The target was Cysteine-rich protein 1 from Eleutherozoa, possibly a single domain of it: MANPCAGCTKPVYFAERLVAMNRDWHKICFKCADCKQTLTPGKQNVHDDKPYCRTCYGRNFGPKGYSSGNATAVNSYVTK

The starting binder was a 112-residue nanobody: EVQLVESGGGLVQAGGSLRLSCVASGISFLPDTMAWYRQPPGNERDWVATIKVRETEYADSVKGRFTVSRDNAKNTLYLQMNSLEPEDTATYYCWDNQKFIWGQGTLVTVSS

Co-folded model of the target and the binder:
């Protein structure tokens, strides 16, 4: 029995099967959860069990910088 | 541990309606992506519908007749099935696309 695709939930048959993040995917479904670009297995970044490209991962979940000048006083504390 | 339990199946005449429920236990929130599959007697499981955060998708054979929905406060996924046909006879399963687990299934029999 074919397993559901981790991206689209439709069945993944052997000819279309790509294994990434310990899940089955259609080759076209293994893409950045944000920008939708196709990803290479093993080169993805992961947040909340979803794959991201490096750029989208850094933008969405990377450090939101603080300077030593402590700009948090302006933002209240949402970061340190 | 996470478990999925379907209910609401039964015997219904063609043209009738049923609403299936899939209750998730062992988690605080339903995952964003869930699906319904069905297994007709003697056949493999077939995809029926998918629900994501802001979108739903249906197999062509059920479009316009079935509606998938969710109630996150109750950790419950629903499948409203209208205008049922004998070809809809199957065991219906819900699928958790985060934990990669199946429910145990609920049987729907549609008589002509």
């Amino acid at each position: 029995m074919a397993n559901p695709c981790a991206g689209c939930t439709k069945p993944v048959y052997f000819a279309e099967r790509l294994v990434a993040m310990n899940r089955d995917w259609h080759k076209i479904c293994f893409k950045c959860a944000d920008c939708k670009q196709t990803l290479t297995p093993g080169k993805q970044n992961v947040h909340d069990d979803k794959p991201y490209c490096r750029t989208c991962y850094g933008r969405n979940f990377g450090p939101k910088g603080y300077s030593s000048g402590n700009a948090t006083a302006v933002n209240s504390y949402v970061t340190k | 541990e996470v478990q999925l339990v379907e209910s609401g199946g039964g015997l219904v005449q063609a043209g009738g309606s049923l609403r299936l429920s899939c209750v998730a236990s062992g988690i605080s929130f339903l995952p964003d992506t869930m699906a319904w599959y069905r297994q007709p007697p003697g056949n493999e499981r077939d995809w029926v519908a998918t629900i994501k955060v802001r979108e739903t998708e249906y197999a062509d054979s059920v479009k316009g007749r079935f509606t998938v929905s969710r109630d996150n406060a109750k950790n419950t996924l629903y499948l409203q099935m209208n205008s049922l046909e004998p070809e809809d006879t199957a065991t219906y399963y819900c699928w958790d696309n985060q934990k990669f687990i199946w429910g145990q299934g609920t049987l729907v029999t549609v008589s002509s």

Residues are numbered sequentially along each chain, not by an antibody scheme. All structures and effects on binding were computed with a model, not measured.

The site consisted mainly of a target loop running from Pro4 to Pro11, plus Arg23 on a strand. From the binder's framework, Tyr37, Trp47 and Trp102 covered target Pro4, Lys10 and Pro11, while Arg45 touched target Met1. In CDR2, Thr50 hydrogen-bonded to target Thr9, and Glu57 formed a salt bridge with target Lys10. In CDR3, Trp95 lay against target Pro4, Asn97 hydrogen-bonded to the backbone of target Ala6, and Phe100 rested on target Ala6 and Arg23. Each mutant was built from and compared with the working design, the best binder so far.

Due to the swaps Asp32 to Arg, Ala35 to Leu and Glu57 to Val, the predicted interaction was severely undermined. The model could not place this mutant with confidence. Valine could not replace the salt bridge to target Lys10, and leucine may have crowded target Thr9, which Ala35 had only grazed.

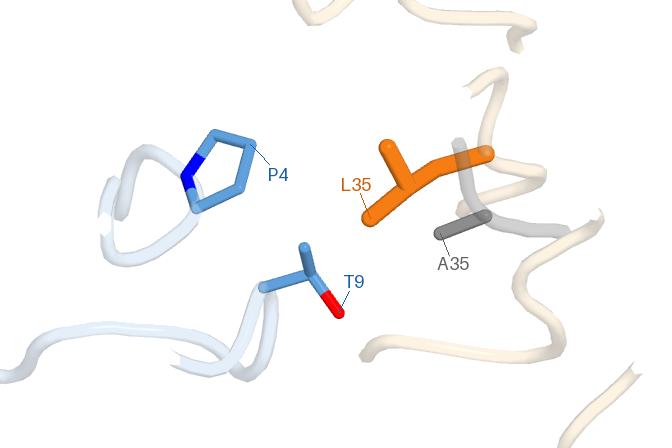
Ala35 to Leu is shown near target Pro4 and Thr9, with the old side chain gray, the new one orange and target residues blue. Here and below, any dashes link polar atoms that lie close in one sampled model; the discussion ignores those that don't recur across predictions.

Swapped into the working design, Asn97 to Tyr and Phe100 to Trp greatly impaired modelled binding. No reliable pose emerged. Two larger aromatic side chains may have been hard to fit around target Ala6 while preserving the hydrogen bond to its backbone.

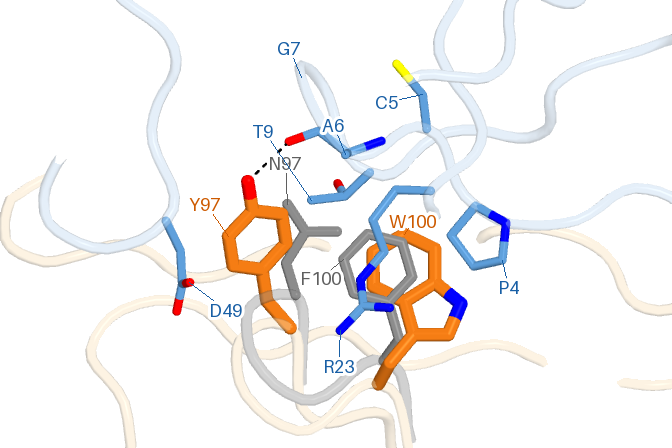
Asn97 to Tyr and Phe100 to Trp are shown with target Ala6, Thr9 and Arg23.

For the binder in complex with the target, Asn97 to Arg with Phe100 to Val was predicted to be roughly affinity-neutral. Arg97 kept the hydrogen bond to the backbone of target Ala6 and leaned on that residue instead of target Thr9. Val100 let go of target Ala6 but still met Arg23. Arginine, like asparagine, is a hydrogen-bond donor, which may explain the tolerance. The swaps were not carried forward.

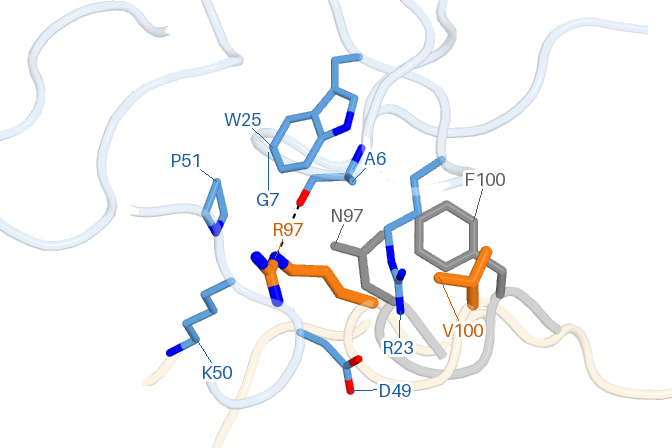
Asn97 to Arg and Phe100 to Val are shown with target Ala6, Arg23 and Asp49.

The mutant carrying Asn97 to Val and Phe100 to Leu was classed by the model as affinity-lowering. Val97 touched target Ala6, but its hydrocarbon side chain could not hydrogen-bond. Leu100 met target Arg23 much as valine had in the previous mutant, so the missing hydrogen bond was the likelier cause.

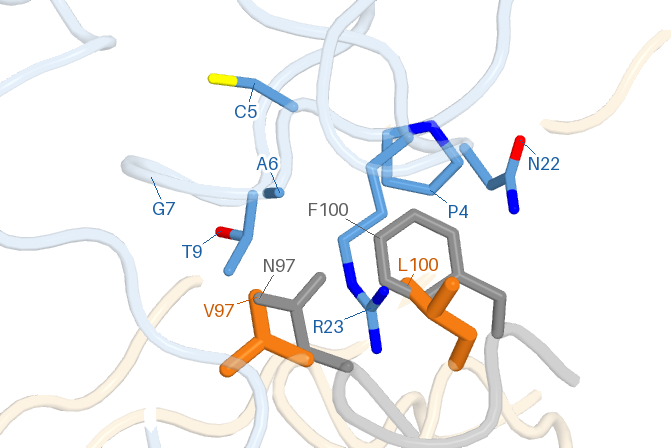
Asn97 to Val and Phe100 to Leu are shown with target Ala6, Thr9 and Arg23.

With Ala35 to Leu and Glu57 to Arg, the computed interaction was much weaker, and no dependable complex was found. Arginine put a positive charge where an acid had paired with target Lys10, so repulsion was plausible, although leucine's bulk beside target Thr9 could also have contributed.

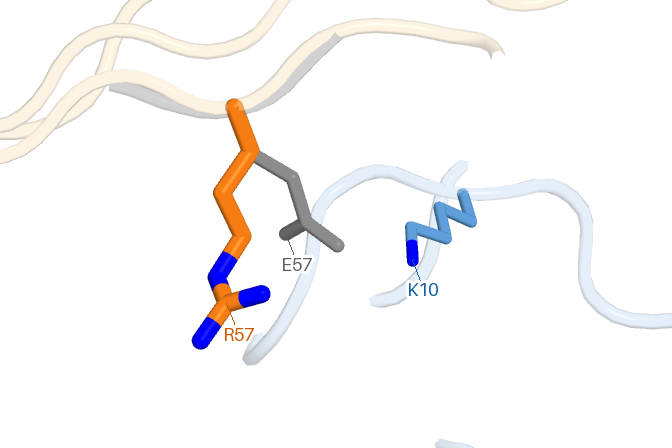
Glu57 to Arg is laid onto the working design's pose beside target Lys10.

Introduced into the working design, Glu57 to Asp and Asn97 to Ser impaired predicted binding. The shorter Asp57 still formed the salt bridge with target Lys10. Ser97, however, lost both the bond to target Ala6 and the contact with target Thr9, suggesting that a polar group here also needed enough reach.

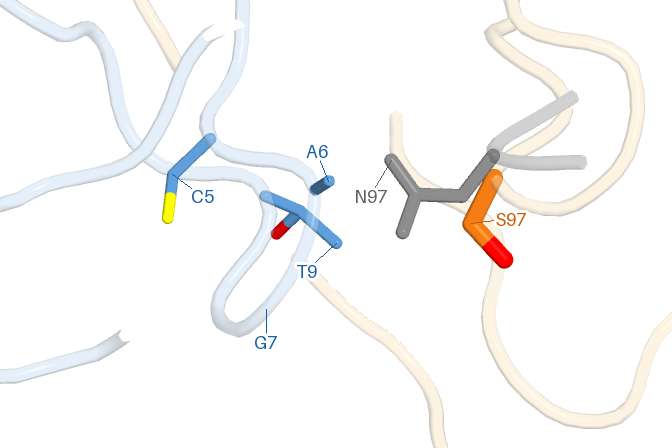
Asn97 to Ser is shown with target Ala6, Gly7 and Thr9.

In the modelled complex, the combination of Asp32 to Phe, Thr50 to Arg and Phe100 to Leu reduced affinity. Position 32 made no lasting contact before or after. Arg50 still lay against target Thr9 but lost threonine's hydrogen bond to it, and Leu100 kept target Arg23 while releasing Ala6. Binder Trp47 gained a hydrogen bond to target Thr9, apparently too little to compensate.

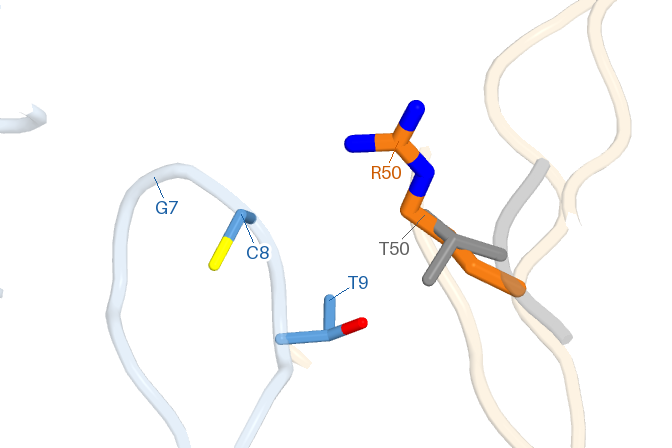
Thr50 to Arg is shown with target Gly7, Cys8 and Thr9.

The mutant combining Leu30 to Arg, Met34 to Leu and Phe100 to Val was predicted to be affinity-enhancing, and it became the working design. Where Leu30 had made no stable contact, Arg30 formed a salt bridge with target Asp48. Position 34 stayed out of the interface. Val100 kept contact with target Arg23, and binder Asn97 now hydrogen-bonded to that arginine as well, including through backbone. The smaller valine may have made room, but it had not produced those bonds alongside Arg97, and no single swap could be credited.

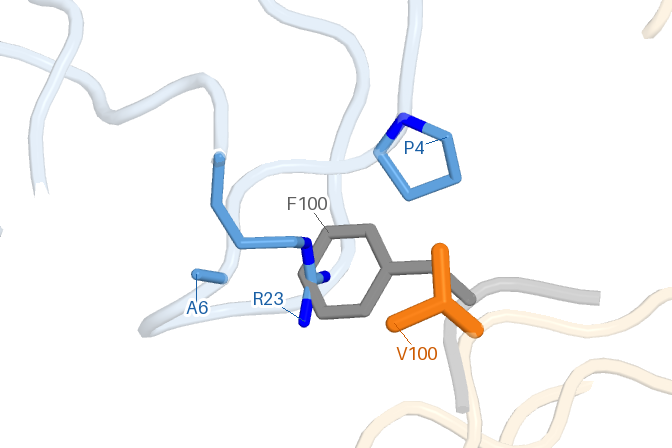
Phe100 to Val is shown with target Pro4, Ala6 and Arg23.

Due to Ser28 to Leu and Glu55 to Gly, the predicted interaction was reinforced, and both swaps joined the working design. Neither position held a steady contact with the target before or after, so the contacts did not explain the gain. An indirect effect on the shape of CDR1 or CDR2 was possible.

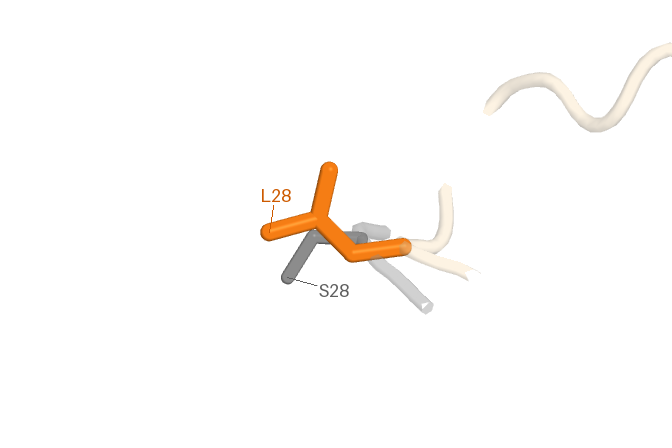
Ser28 to Leu is shown, with no target residue close enough to be drawn.

Placed in this working design, Ala35 to Glu, Thr50 to Ile and Glu57 to Asp sharply impaired computed binding and left the pose uncertain. Isoleucine lacked the hydroxyl that had bonded to target Thr9, and glutamate brought bulk and charge beside the same residue. Asp57 had earlier preserved the salt bridge to target Lys10, making it the least likely culprit.

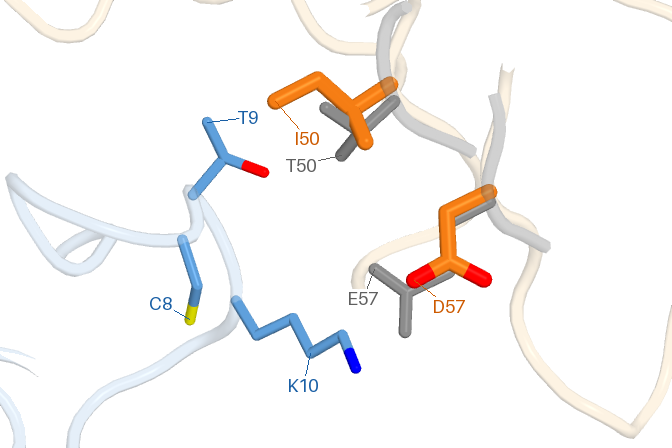
Thr50 to Ile and Glu57 to Asp are laid onto the working design's pose beside target Cys8, Thr9 and Lys10.

For the bound nanobody, Thr50 to Glu with Asn97 to Ser was predicted to be strongly affinity-reducing. The model settled on no convincing arrangement. Between them, the original residues had hydrogen-bonded to target Thr9, Ala6 and Arg23, so the pair probably disturbed the polar anchors of CDR2 and CDR3 at once.

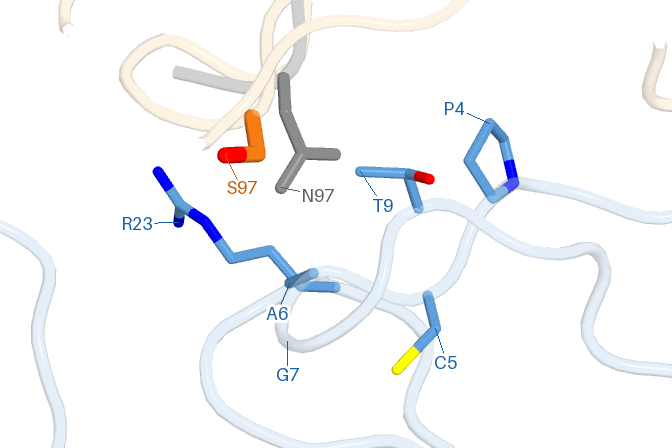
Asn97 to Ser is shown with target Ala6, Thr9 and Arg23.

The mutant with Ala35 to Gln and Thr50 to Lys was computed to lower affinity greatly, and its placement was unreliable. Both original side chains were small and lay by target Thr9. Long replacements may have filled the space that this part of the target loop needed.

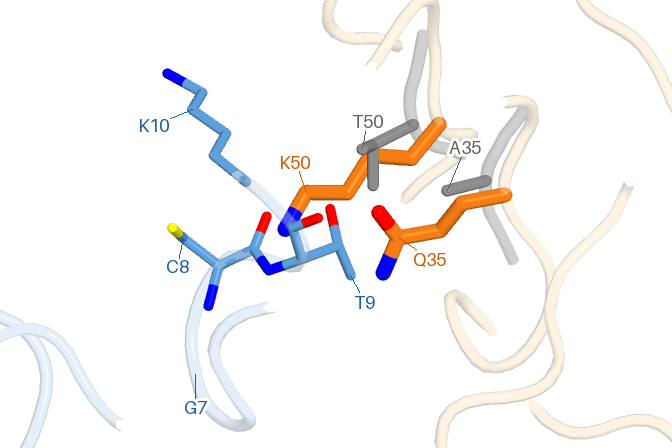
Thr50 to Lys and Ala35 to Gln are laid onto the working design's pose beside target Cys8, Thr9 and Lys10.

Following Ala35 to Tyr, Glu57 to Gln and Trp95 to Ala, the modelled interaction was badly undermined, with no trustworthy pose to inspect. Each swap had a plausible cost. Tyrosine added a ring near target Thr9, glutamine removed the charge facing target Lys10, and alanine took away a flat aromatic surface from target Pro4.

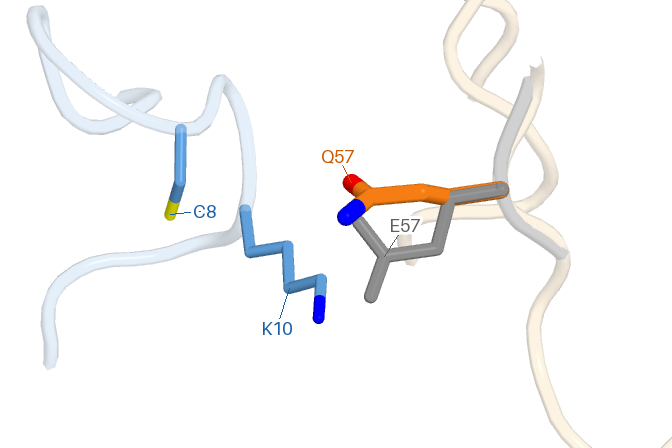
Glu57 to Gln is laid onto the working design's pose beside target Cys8 and Lys10.

Swapped into the working design, Asn97 to Gly and Val100 to Ile severely impaired predicted binding. The binder shifted on the target. Having no side chain, Gly97 kept only a backbone hydrogen bond to target Arg23 and lost hold of target Ala6 and Thr9. Ile100 merely brushed target Arg23, and a new backbone bond from binder Gln98 to that arginine evidently did not make up the loss.

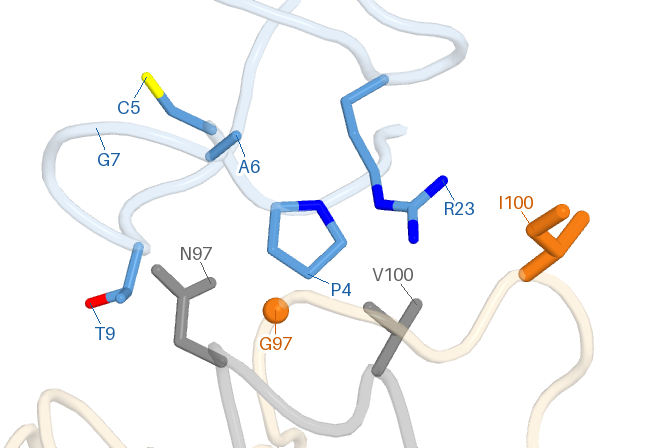
Asn97 to Gly and Val100 to Ile are shown with target Ala6, Thr9 and Arg23.

For the complex, Glu57 to Trp with Asn97 to Trp brought a large drop in expected affinity. The binding geometry could not be established. Large rings replaced the partner of target Lys10 and the residue linking target Ala6 and Arg23, probably sacrificing both sets of polar contacts.

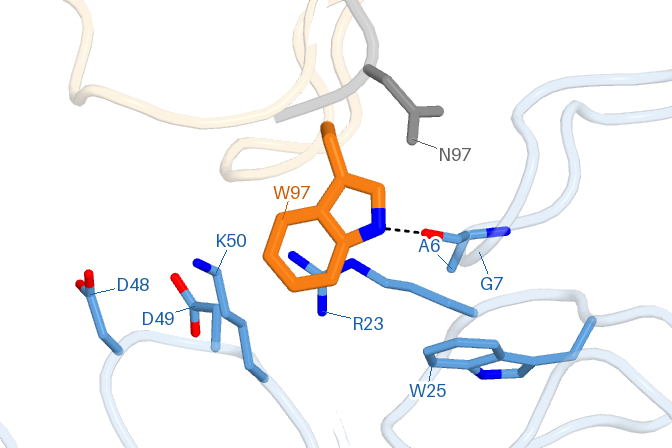
Asn97 to Trp is shown with target Ala6, Arg23 and Trp25.

The mutant bearing Thr33 to Pro, Trp95 to Tyr and Asn97 to Tyr was predicted to be strongly affinity-lowering and gave no credible complex. Proline may have distorted the backbone where Thr33 had skimmed target Thr9, and Tyr95 offered target Pro4 a smaller ring. Tyr97 had already appeared in another poor mutant, but its share of the loss could not be isolated.

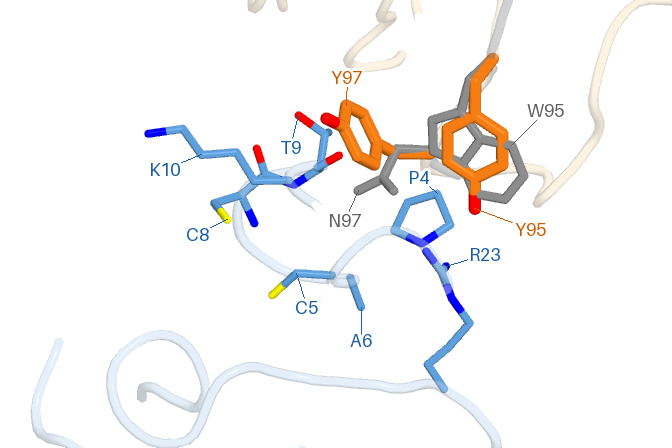
Asn97 to Tyr and Trp95 to Tyr are laid onto the working design's pose beside target Pro4, Ala6 and Arg23.

Due to Asn97 to Tyr and Val100 to Tyr, the computed interaction was greatly weakened, and the pose was again doubtful. The two rings probably could not reproduce the close fit of asparagine and valine around target Ala6 and Arg23.

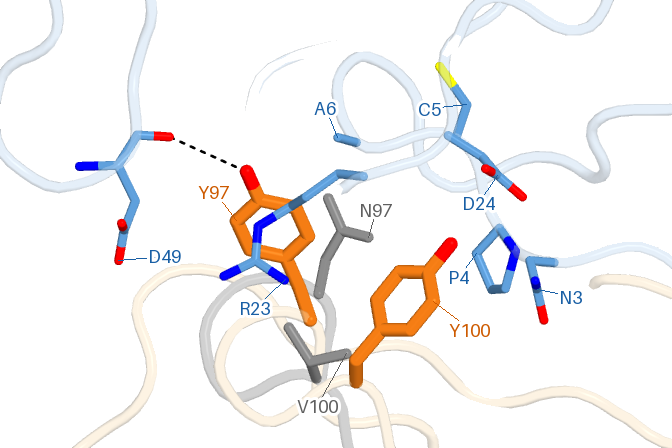
Asn97 to Tyr and Val100 to Tyr are shown with target Pro4, Ala6 and Arg23.

The best design overall carried Ser28 to Leu, Leu30 to Arg, Met34 to Leu, Glu55 to Gly and Phe100 to Val. Its predicted binding was far better than that of the starting nanobody, and its interface was modelled with moderate confidence.

Its sequence was: EVQLVESGGGLVQAGGSLRLSCVASGILFRPDTLAWYRQPPGNERDWVATIKVRGTEYADSVKGRFTVSRDNAKNTLYLQMNSLEPEDTATYYCWDNQKVIWGQGTLVTVSS

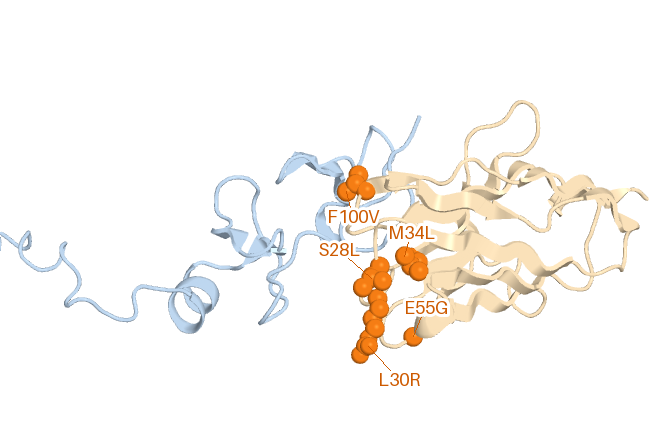
The whole final complex is shown with the target pale blue, the binder pale orange and the side chains that differ from the start as orange spheres.

The predictions favored a binder that kept its core contacts and changed around their edges. Binder Tyr37, Trp47, Trp95 and Trp102 supplied aromatic faces, well suited to the rings of target Pro4 and Pro11, and Tyr37 also bonded to the backbone of target Thr9. Of these, only Trp95 was ever varied. Valine at binder position 100 was enough to meet target Arg23. The retained swaps earned their place as groups, and the salt bridge from binder Arg30 to target Asp48 was not among the final contacts.

At the polar positions, the predictions favored threonine at 50 to hydrogen-bond with target Thr9, an acid at 57 to pair with target Lys10, and a donor at 97 able to reach the backbone of target Ala6, with asparagine also engaging target Arg23. A small alanine at 35 appeared to leave room for the target loop. Although every mutant combined several swaps, the predictions consistently argued against enlarging binder position 35, replacing Thr50, removing the negative charge at 57, or putting an aromatic, nonpolar or very short residue at 97.